# Shaping a minibinder against a phosphodiesterase

The target is a phosphodiesterase, possibly a single domain of the enzyme. Its binding site combines several strands with neighbouring loops and offers a mix of aromatic, aliphatic and charged groups.

Target sequence: MELKEKYELHERYKTCIYADSDDAGNITRLECGQHIIPSNDYMHFFRVDRYVTDTIQNYKVVWNGRVAELQAIDLEIEKSVKAIYFAPTKEELEREKAEMEAKIKMLEEQIAAQQVAPIEKE

Starting minibinder, 78 residues: GDPNFDYDYYFDDDDEYDEDFPSEYLDHISFLIYMVRVVIRRAIRNGGNLDVELLIKLLRRIVKVAIAYARVIAKRLQ

Backbone model:
């Protein structure tokens, strides 16, 4: 899998959260996952990145004026977790490097061929 | 009212699904099936007062999303 494609899939693979909250926005009950049909009725529905679901204890429910949203309690924790979840692996970085080196080599060969080719009149 | 009853509103017609990521279609279908169950459960709680118009709307939307999903999968198998 291409490094770029993996990042795009990671960003686009959402999880669904069905949740209840109290008046302070604390989540009191939830069911979550991909493609789930929960067994209970809930107050809220969210589609979020997986890192949110994996660290759900760092989130609360807030009203944004139109819909309920999940908001991070500690923004620095969220930033750190997000950086971990979207970091490329060593293998992905090495693959991207090799692909870039191959593209550079192909361009260098094309440039060299142009420098050797006879100049056309016109 | 009950926020679960309004979940269809959050997935309204302006939602764009990336055809390269069919998982979103399945999440949508799962949510619509959940909403059908909510509609039926509310009717049972309220003595059989079924919101037929909403139920039909949800069922039509399920079919629409399922057809779109099937088209995406068919393209990927070619």
């Amino acid at each position: 899998m291409e490094l770029k494609e993996k990042y795009e899939l990671h960003e686009r693979y959402k999880t669904c959260i069905y949740a209840d909250s109290d008046d302070a926005g604390n989540i009191t009950r939830l069911e979550c996952g991909q493609h789930i049909i929960p067994s209970n009725d809930y107050m809220h529905f969210f589609r979020v990145d997986r890192y949110v679901t994996d660290t759900i204890q760092n989130y609360k429910v807030v009203w944004n004026g139109r819909v309920a949203e999940l908001q991070a309690i500690d923004l620095e924790i969220e930033k750190s977790v997000k950086a971990i979840y979207f970091a490329p692996t060593k293998e992905e970085l090495e693959r991207e490097k090799a692909e870039m080196e191959a593209k550079i080599k192909m361009l260098e060969e094309q440039i060299a061929a142009q420098q050797v080719a006879p100049i056309e009149k016109e | 009212g009950d926020p679960n009853f309004d979940y269809d509103y959050y997935f309204d017609d302006d939602d764009e699904y990336d055809e390269d990521f069919p998982s979103e279609y399945l999440d949508h279908i799962s949510f619509l099936i959940y909403m059908v169950r909510v509609v039926i459960r509310r009717a049972i709680r309220n003595g059989g007062n079924l919101d037929v118009e909403l139920l039909i709307k949800l069922l039509r939307r399920i079919v629409k999303v399922a057809i779109a999903y099937a088209r995406v999968i068919a393209k990927r198998l070619q």

The binder's first helix supplies most of the starting interface. Its Ser23, Leu26, Asp27 and Ser30 gather around target His35, its Phe31 and Tyr34 meet target Tyr18, and its Arg41 pairs with target Asp41.

All structures and outcomes here are computed predictions, with no experimental check. Each candidate makes one or more changes to the working design, meaning the best binder so far.

## The binder's opening loop and the contacts around target His35

The first candidate carries P3D, in the binder's opening loop, where Pro3 only grazes target Met43. It performs about the same in silico, so the working design stays. Asp3 finds no lasting contact, which suggests that the proline's light touch contributes little.

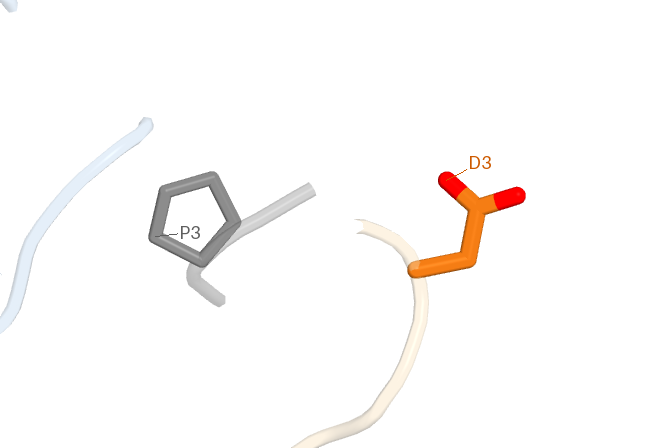
P3D, with the old side chain in gray and the new in orange; target residues, blue in these close-ups, are too distant to appear here. The close-ups each come from a single predicted structure, whose polar contacts are dashed; only those that persist from model to model count as bonds in the text.

D15Q and S30N come together. Binder Asp15 is a loop residue with no regular partner, while Ser30 lies against target His35 and hydrogen-bonds to its backbone. The pair comes out behind in the prediction and is dropped. No reliable bound arrangement emerges. The bulkier asparagine is the likelier cause, given its place at the interface, but the two effects are not separated.

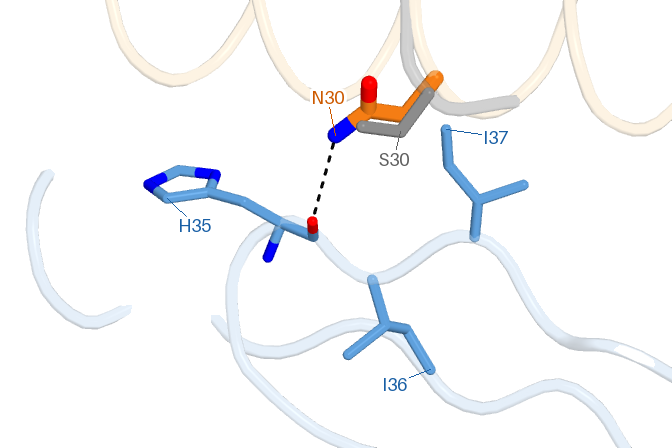
S30N beside target His35, Ile36 and Ile37.

S30Q alters that same contact with target His35 on its own. This candidate underperforms badly in silico, and the binder cannot be placed with confidence. Glutamine can form hydrogen bonds, but it is much longer than serine and probably does not fit where the helix runs so close to the target's backbone.

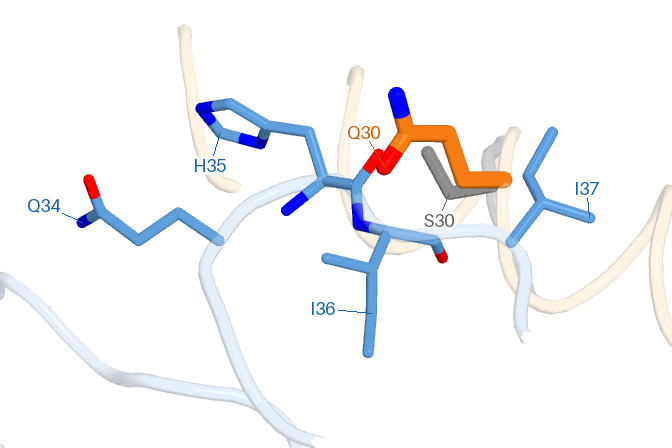
S30Q laid onto the earlier pose, with target Gln34, His35, Ile36 and Ile37.

One helical turn away, L26R replaces a leucine that rests against target His35. The change is predicted to impair binding severely and is discarded. There is no trustworthy pose to inspect, but a long, charged arginine may be a poor substitute for compact hydrocarbon against the histidine ring.

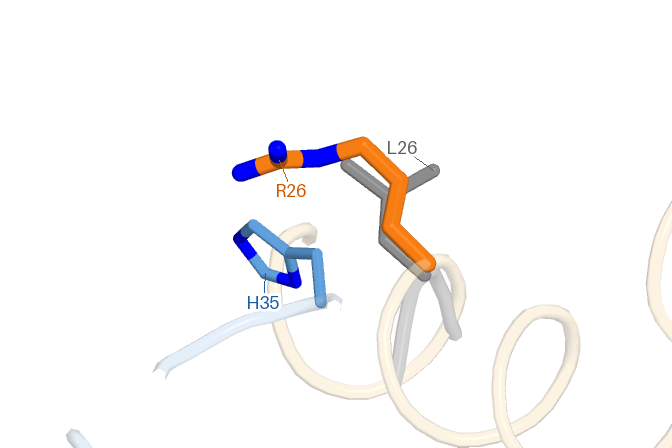
L26R superimposed on the earlier pose, next to target His35.

Back in the opening loop, N4V changes an asparagine that brushes target Met43 and His44. The prediction is essentially level, and the change is not kept. Val4 makes a backbone-to-backbone hydrogen bond with target Met43, showing that a new bond need not bring a net gain.

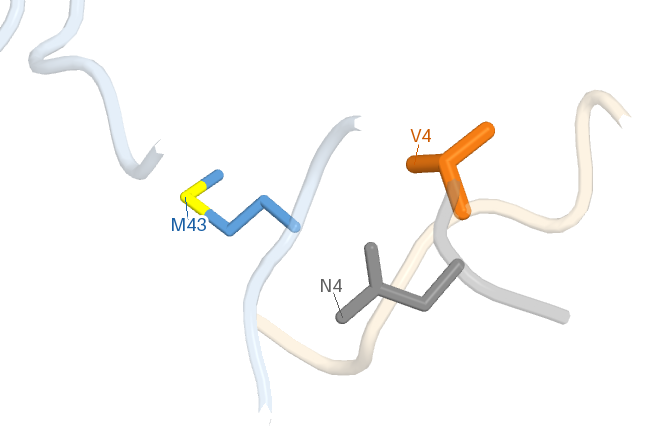
N4V near target Met43, with the old binder laid onto the new pose.

L26K puts lysine in place of the leucine beside target His35. It falls far behind in the prediction, so the starting sequence remains the working design. As with arginine, no dependable pose is found. Both results suggest that this position suits a nonpolar side chain better than a long, positive one.

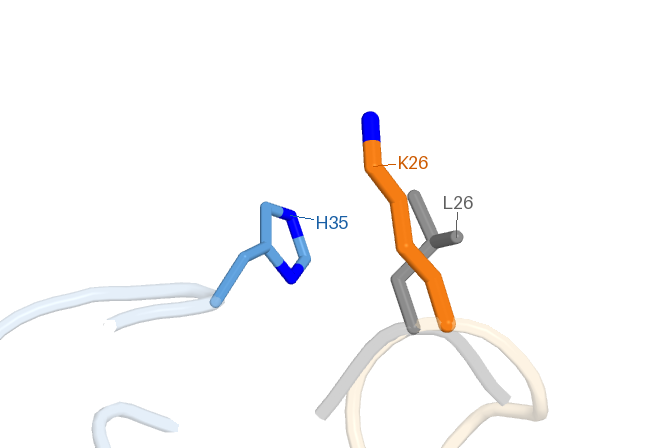
L26K overlaid on the earlier pose, with target His35.

## The flanks of the first helix

F21D changes a loop residue just before the binder's first helix, where phenylalanine leans on target Glu8 and Arg12. The candidate outperforms the working design by a wide margin in silico and takes its place. The binder shifts: its Asp21 forms a salt bridge with target Arg47, and its Ser23 gains a hydrogen bond to target Gln34. In this pose, binder Asp27 also pairs with Arg47. The likely benefit is a better seating of the helix, with two carboxylates matching one arginine.

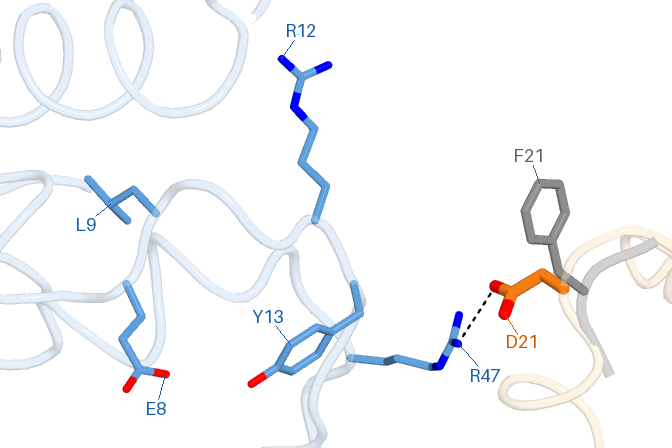
F21D with target Glu8, Leu9, Arg12, Tyr13 and Arg47.

Toward the helix's other end, R41Y replaces an arginine that forms a salt bridge with target Asp41 and a hydrogen bond to the backbone of target Ser39. Predicted binding is greatly impaired, and arginine stays. The candidate has no well-defined pose, plausibly because neutral tyrosine cannot reproduce the charge pairing.

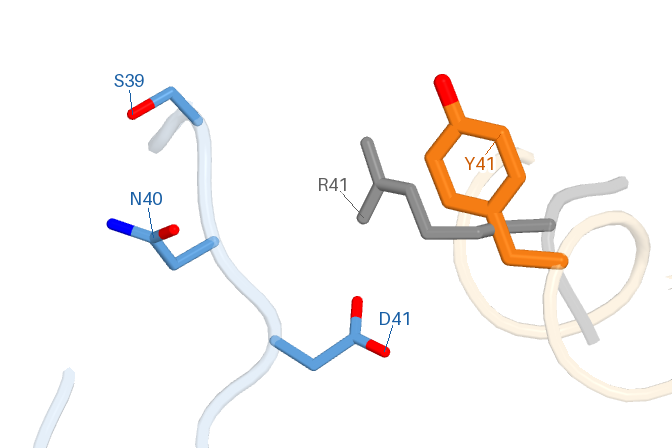
R41Y beside target Ser39, Asn40 and Asp41.

The next candidate combines D27H and R45K. Binder Asp27 touches target Cys16, hydrogen-bonds to the His35 backbone and pairs with Arg47, while binder Arg45 forms a salt bridge with target Asp41. Together the changes underperform heavily in silico and are set aside. The binder's placement becomes uncertain. Lysine preserves a charge whereas histidine removes one, so suspicion falls on D27H, though neither is tested alone.

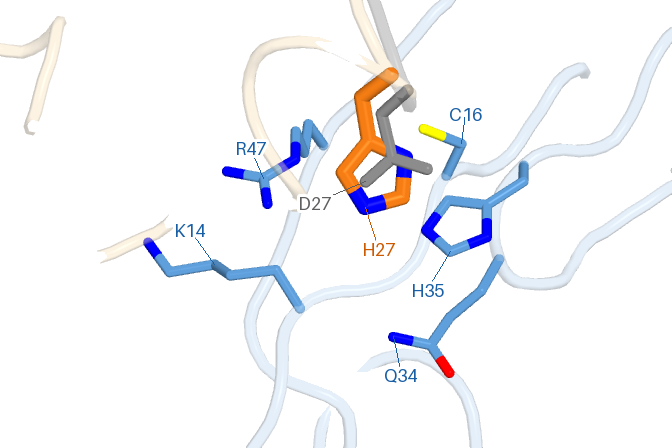
D27H laid onto the earlier pose, among target Lys14, Cys16, Gln34, His35 and Arg47.

D2E is paired with R37S. Binder Asp2 has no stable contact, while Arg37 lies along target Ile37 and hydrogen-bonds to the backbone of target Pro38. This candidate comes out ahead in the prediction, and both changes join F21D in the working design.

The new side chains do not explain the gain: Ser37 has no steady partner, and Glu2 sits near the like charge of target Asp41. However, binder Gly1 now hydrogen-bonds through its backbone to target Asp20 and to the backbones of target Asp41 and Tyr42. Settling the chain's tip may outweigh the losses, but either change could be responsible.

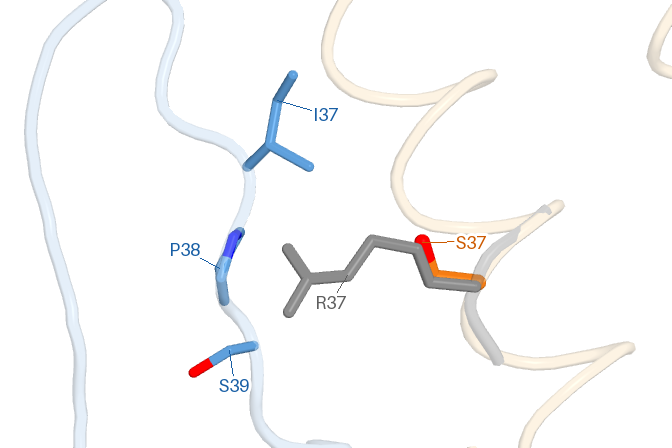
R37S with target Ile37, Pro38 and Ser39.

## The target's aromatic patch and neighbouring Arg47

Y10R and F31E replace two binder aromatics. Tyr10, in the loop, contacts target Phe45, and Phe31, on the helix, sits against target Tyr18 and Phe45. The combination is predicted to impair binding sharply and is not adopted. It yields no convincing pose. Placing charges against aromatic surface probably sacrifices packing and costs favourable contacts with water, although each change's share is unknown.

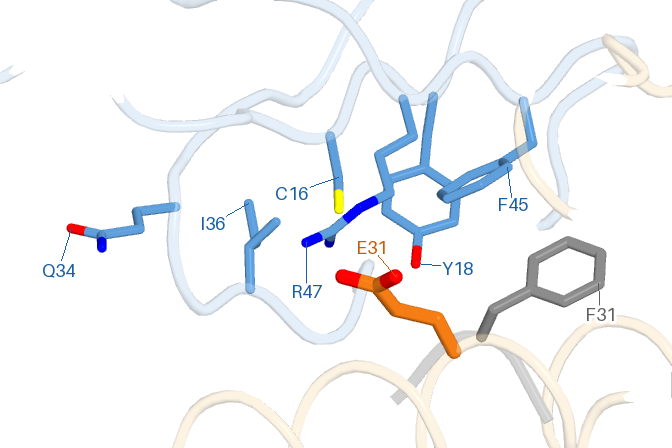
F31E with nearby target residues, including Tyr18, Ile36, Phe45 and Arg47.

D27K is tried with R41Y, changing the binder residues that pair with target Arg47 and Asp41, respectively. The candidate lands far behind in the prediction and is dropped. No pose can be trusted. Lysine might repel Arg47, but R41Y was already very costly alone, so this result says little about position 27.

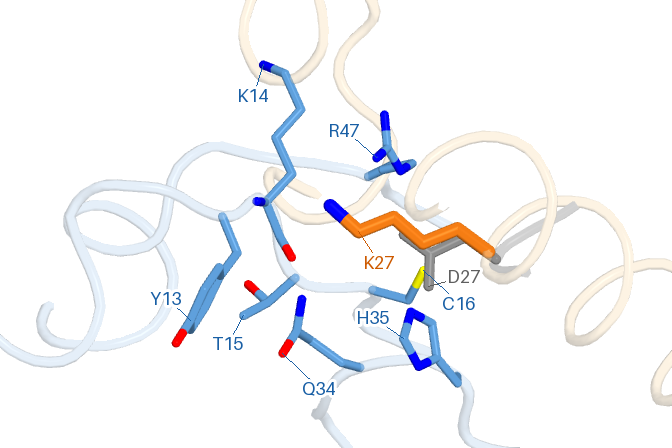
D27K overlaid on the earlier pose, with target residues including Cys16, His35 and Arg47.

D27W comes with Y34V. Besides the aspartate facing target Arg47, this replaces a tyrosine that nestles against target Tyr18 and Pro38 and hydrogen-bonds to the Tyr42 backbone. In silico, the pair underperforms severely and is left out. Again the binder has no reliable placement. Tryptophan may crowd a polar site, while valine may leave a gap on the aromatic patch.

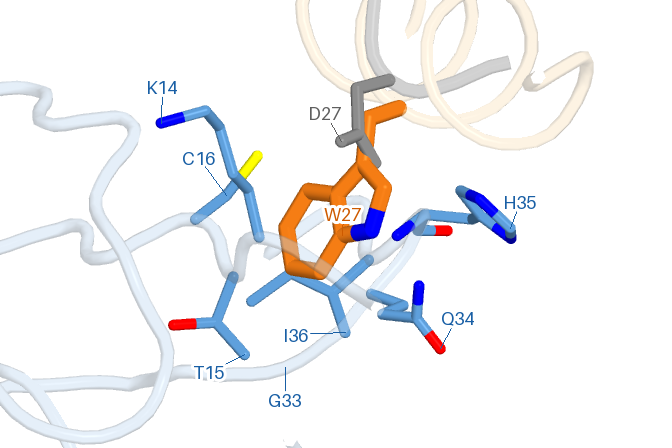
D27W laid onto the earlier pose, near target residues including Lys14, Cys16, Gln34 and His35.

F11I and D27P change a loop phenylalanine that touches target Phe45 and Arg47, along with the aspartate linking target His35 and Arg47. The result is far behind the working design in the prediction, and neither is kept. Ile11 makes no lasting contact. Pro27 meets target Lys14 and Arg47, and the helix gains further contacts with target Tyr13, Lys14 and Ile37. However, binder Asp21 loses its salt bridge and Ser30 loses its hold on target His35. Proline lacks both the charge and a backbone NH, so it may unsettle the helix, though F11I could also contribute.

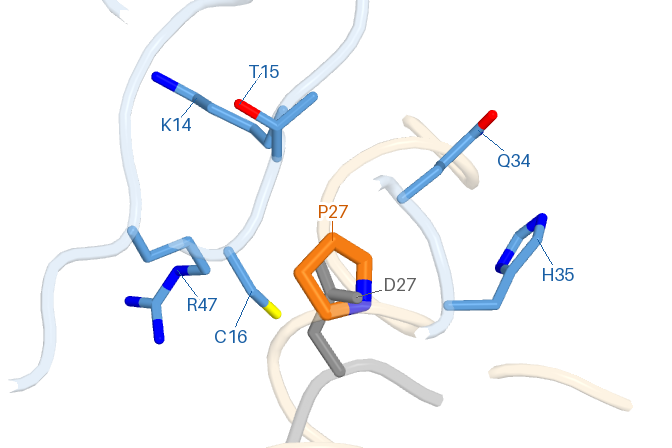
D27P among target residues including Lys14, Cys16, His35 and Arg47.

## The binder's chain ends and its contact with target Tyr18

L77A shortens a residue in the binder's second helix that has no consistent contact with the target. Predicted binding hardly moves, and the working design keeps leucine. Ala77 is likewise unengaged, which probably explains the indifference.

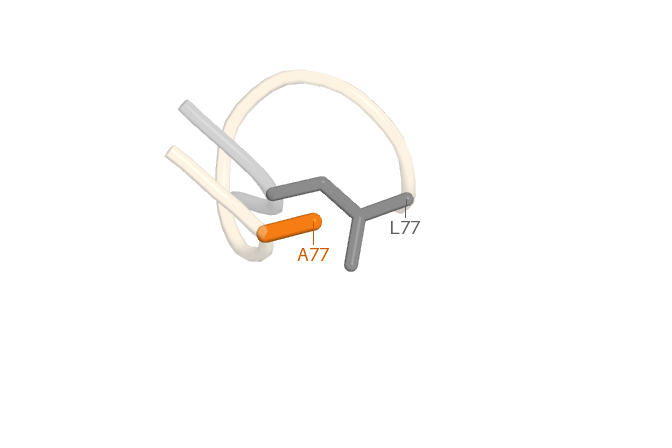
L77A, with no target residue near enough to draw.

P3M is combined with F31Y. Binder Pro3 now rests on target Asp41 and Tyr42, and Phe31 on target Tyr18 and Phe45. The candidate roughly ties in silico and is not carried forward. Tyr31 retains both aromatic partners, while Met3 has no steady contact. Binder Gly1 loses its bonds to target Asp20 and Asp41, but Glu2 no longer sits near that Asp41 charge. Binder Asp6 gains a hydrogen bond to the target's Phe45 backbone, and Tyr10 reaches target Phe46 and Arg47. These gains and losses may simply cancel.

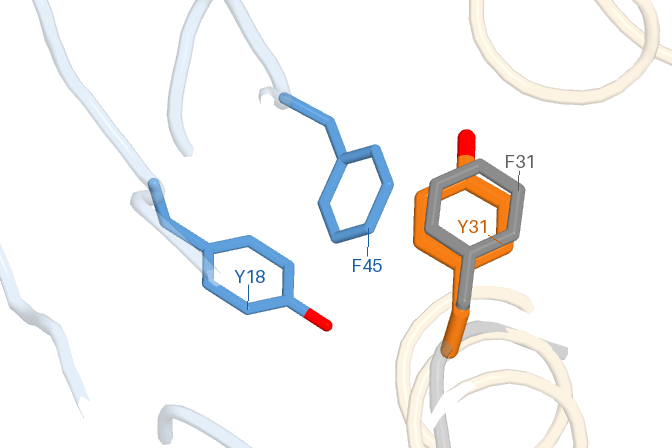
F31Y against target Tyr18 and Phe45.

## The interface as a whole

The best design carries D2E, F21D and R37S. It far outperforms the start in silico, and its interface is predicted with confidence.

Final sequence: GEPNFDYDYYFDDDDEYDEDDPSEYLDHISFLIYMVSVVIRRAIRNGGNLDVELLIKLLRRIVKVAIAYARVIAKRLQ

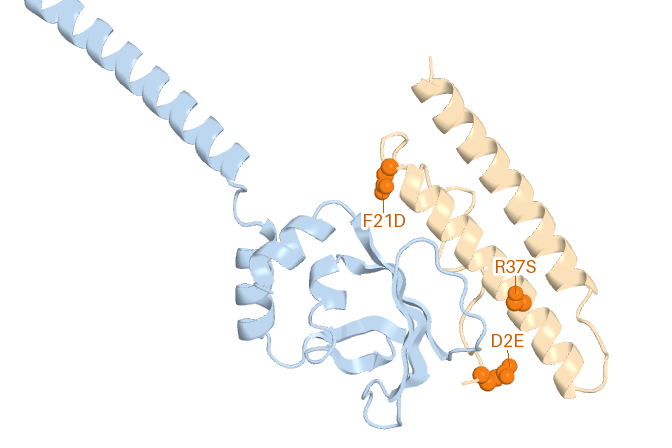
The whole final complex, with the target in pale blue, the binder in pale orange and side chains that differ from the start as orange spheres.

The predictions favor a helix fitted closely to target His35, with nonpolar leucine at binder position 26 and small serine at 30. They also favor complementary charges on either side: binder Asp21 and Asp27 facing target Arg47, and binder Arg41 and Arg45 facing target Asp41. Single changes support the choices at 21, 26, 30 and 41, while the evidence for 27 and 45 comes from contacts and paired changes.

Aromatic side chains at binder positions 10, 11, 31 and 34 appear to suit the patch around target Tyr18 and Phe45, with tyrosine apparently tolerated at 31, though these too are changed only in pairs. Binder positions 3, 4 and 77 look more permissive, and arginine at 37 is dispensable, at least alongside Glu2. The predictions argue against long positive side chains at 26, larger ones at 30, charges in place of the aromatic contacts, and removing the binder's charged partners for target Arg47 and Asp41.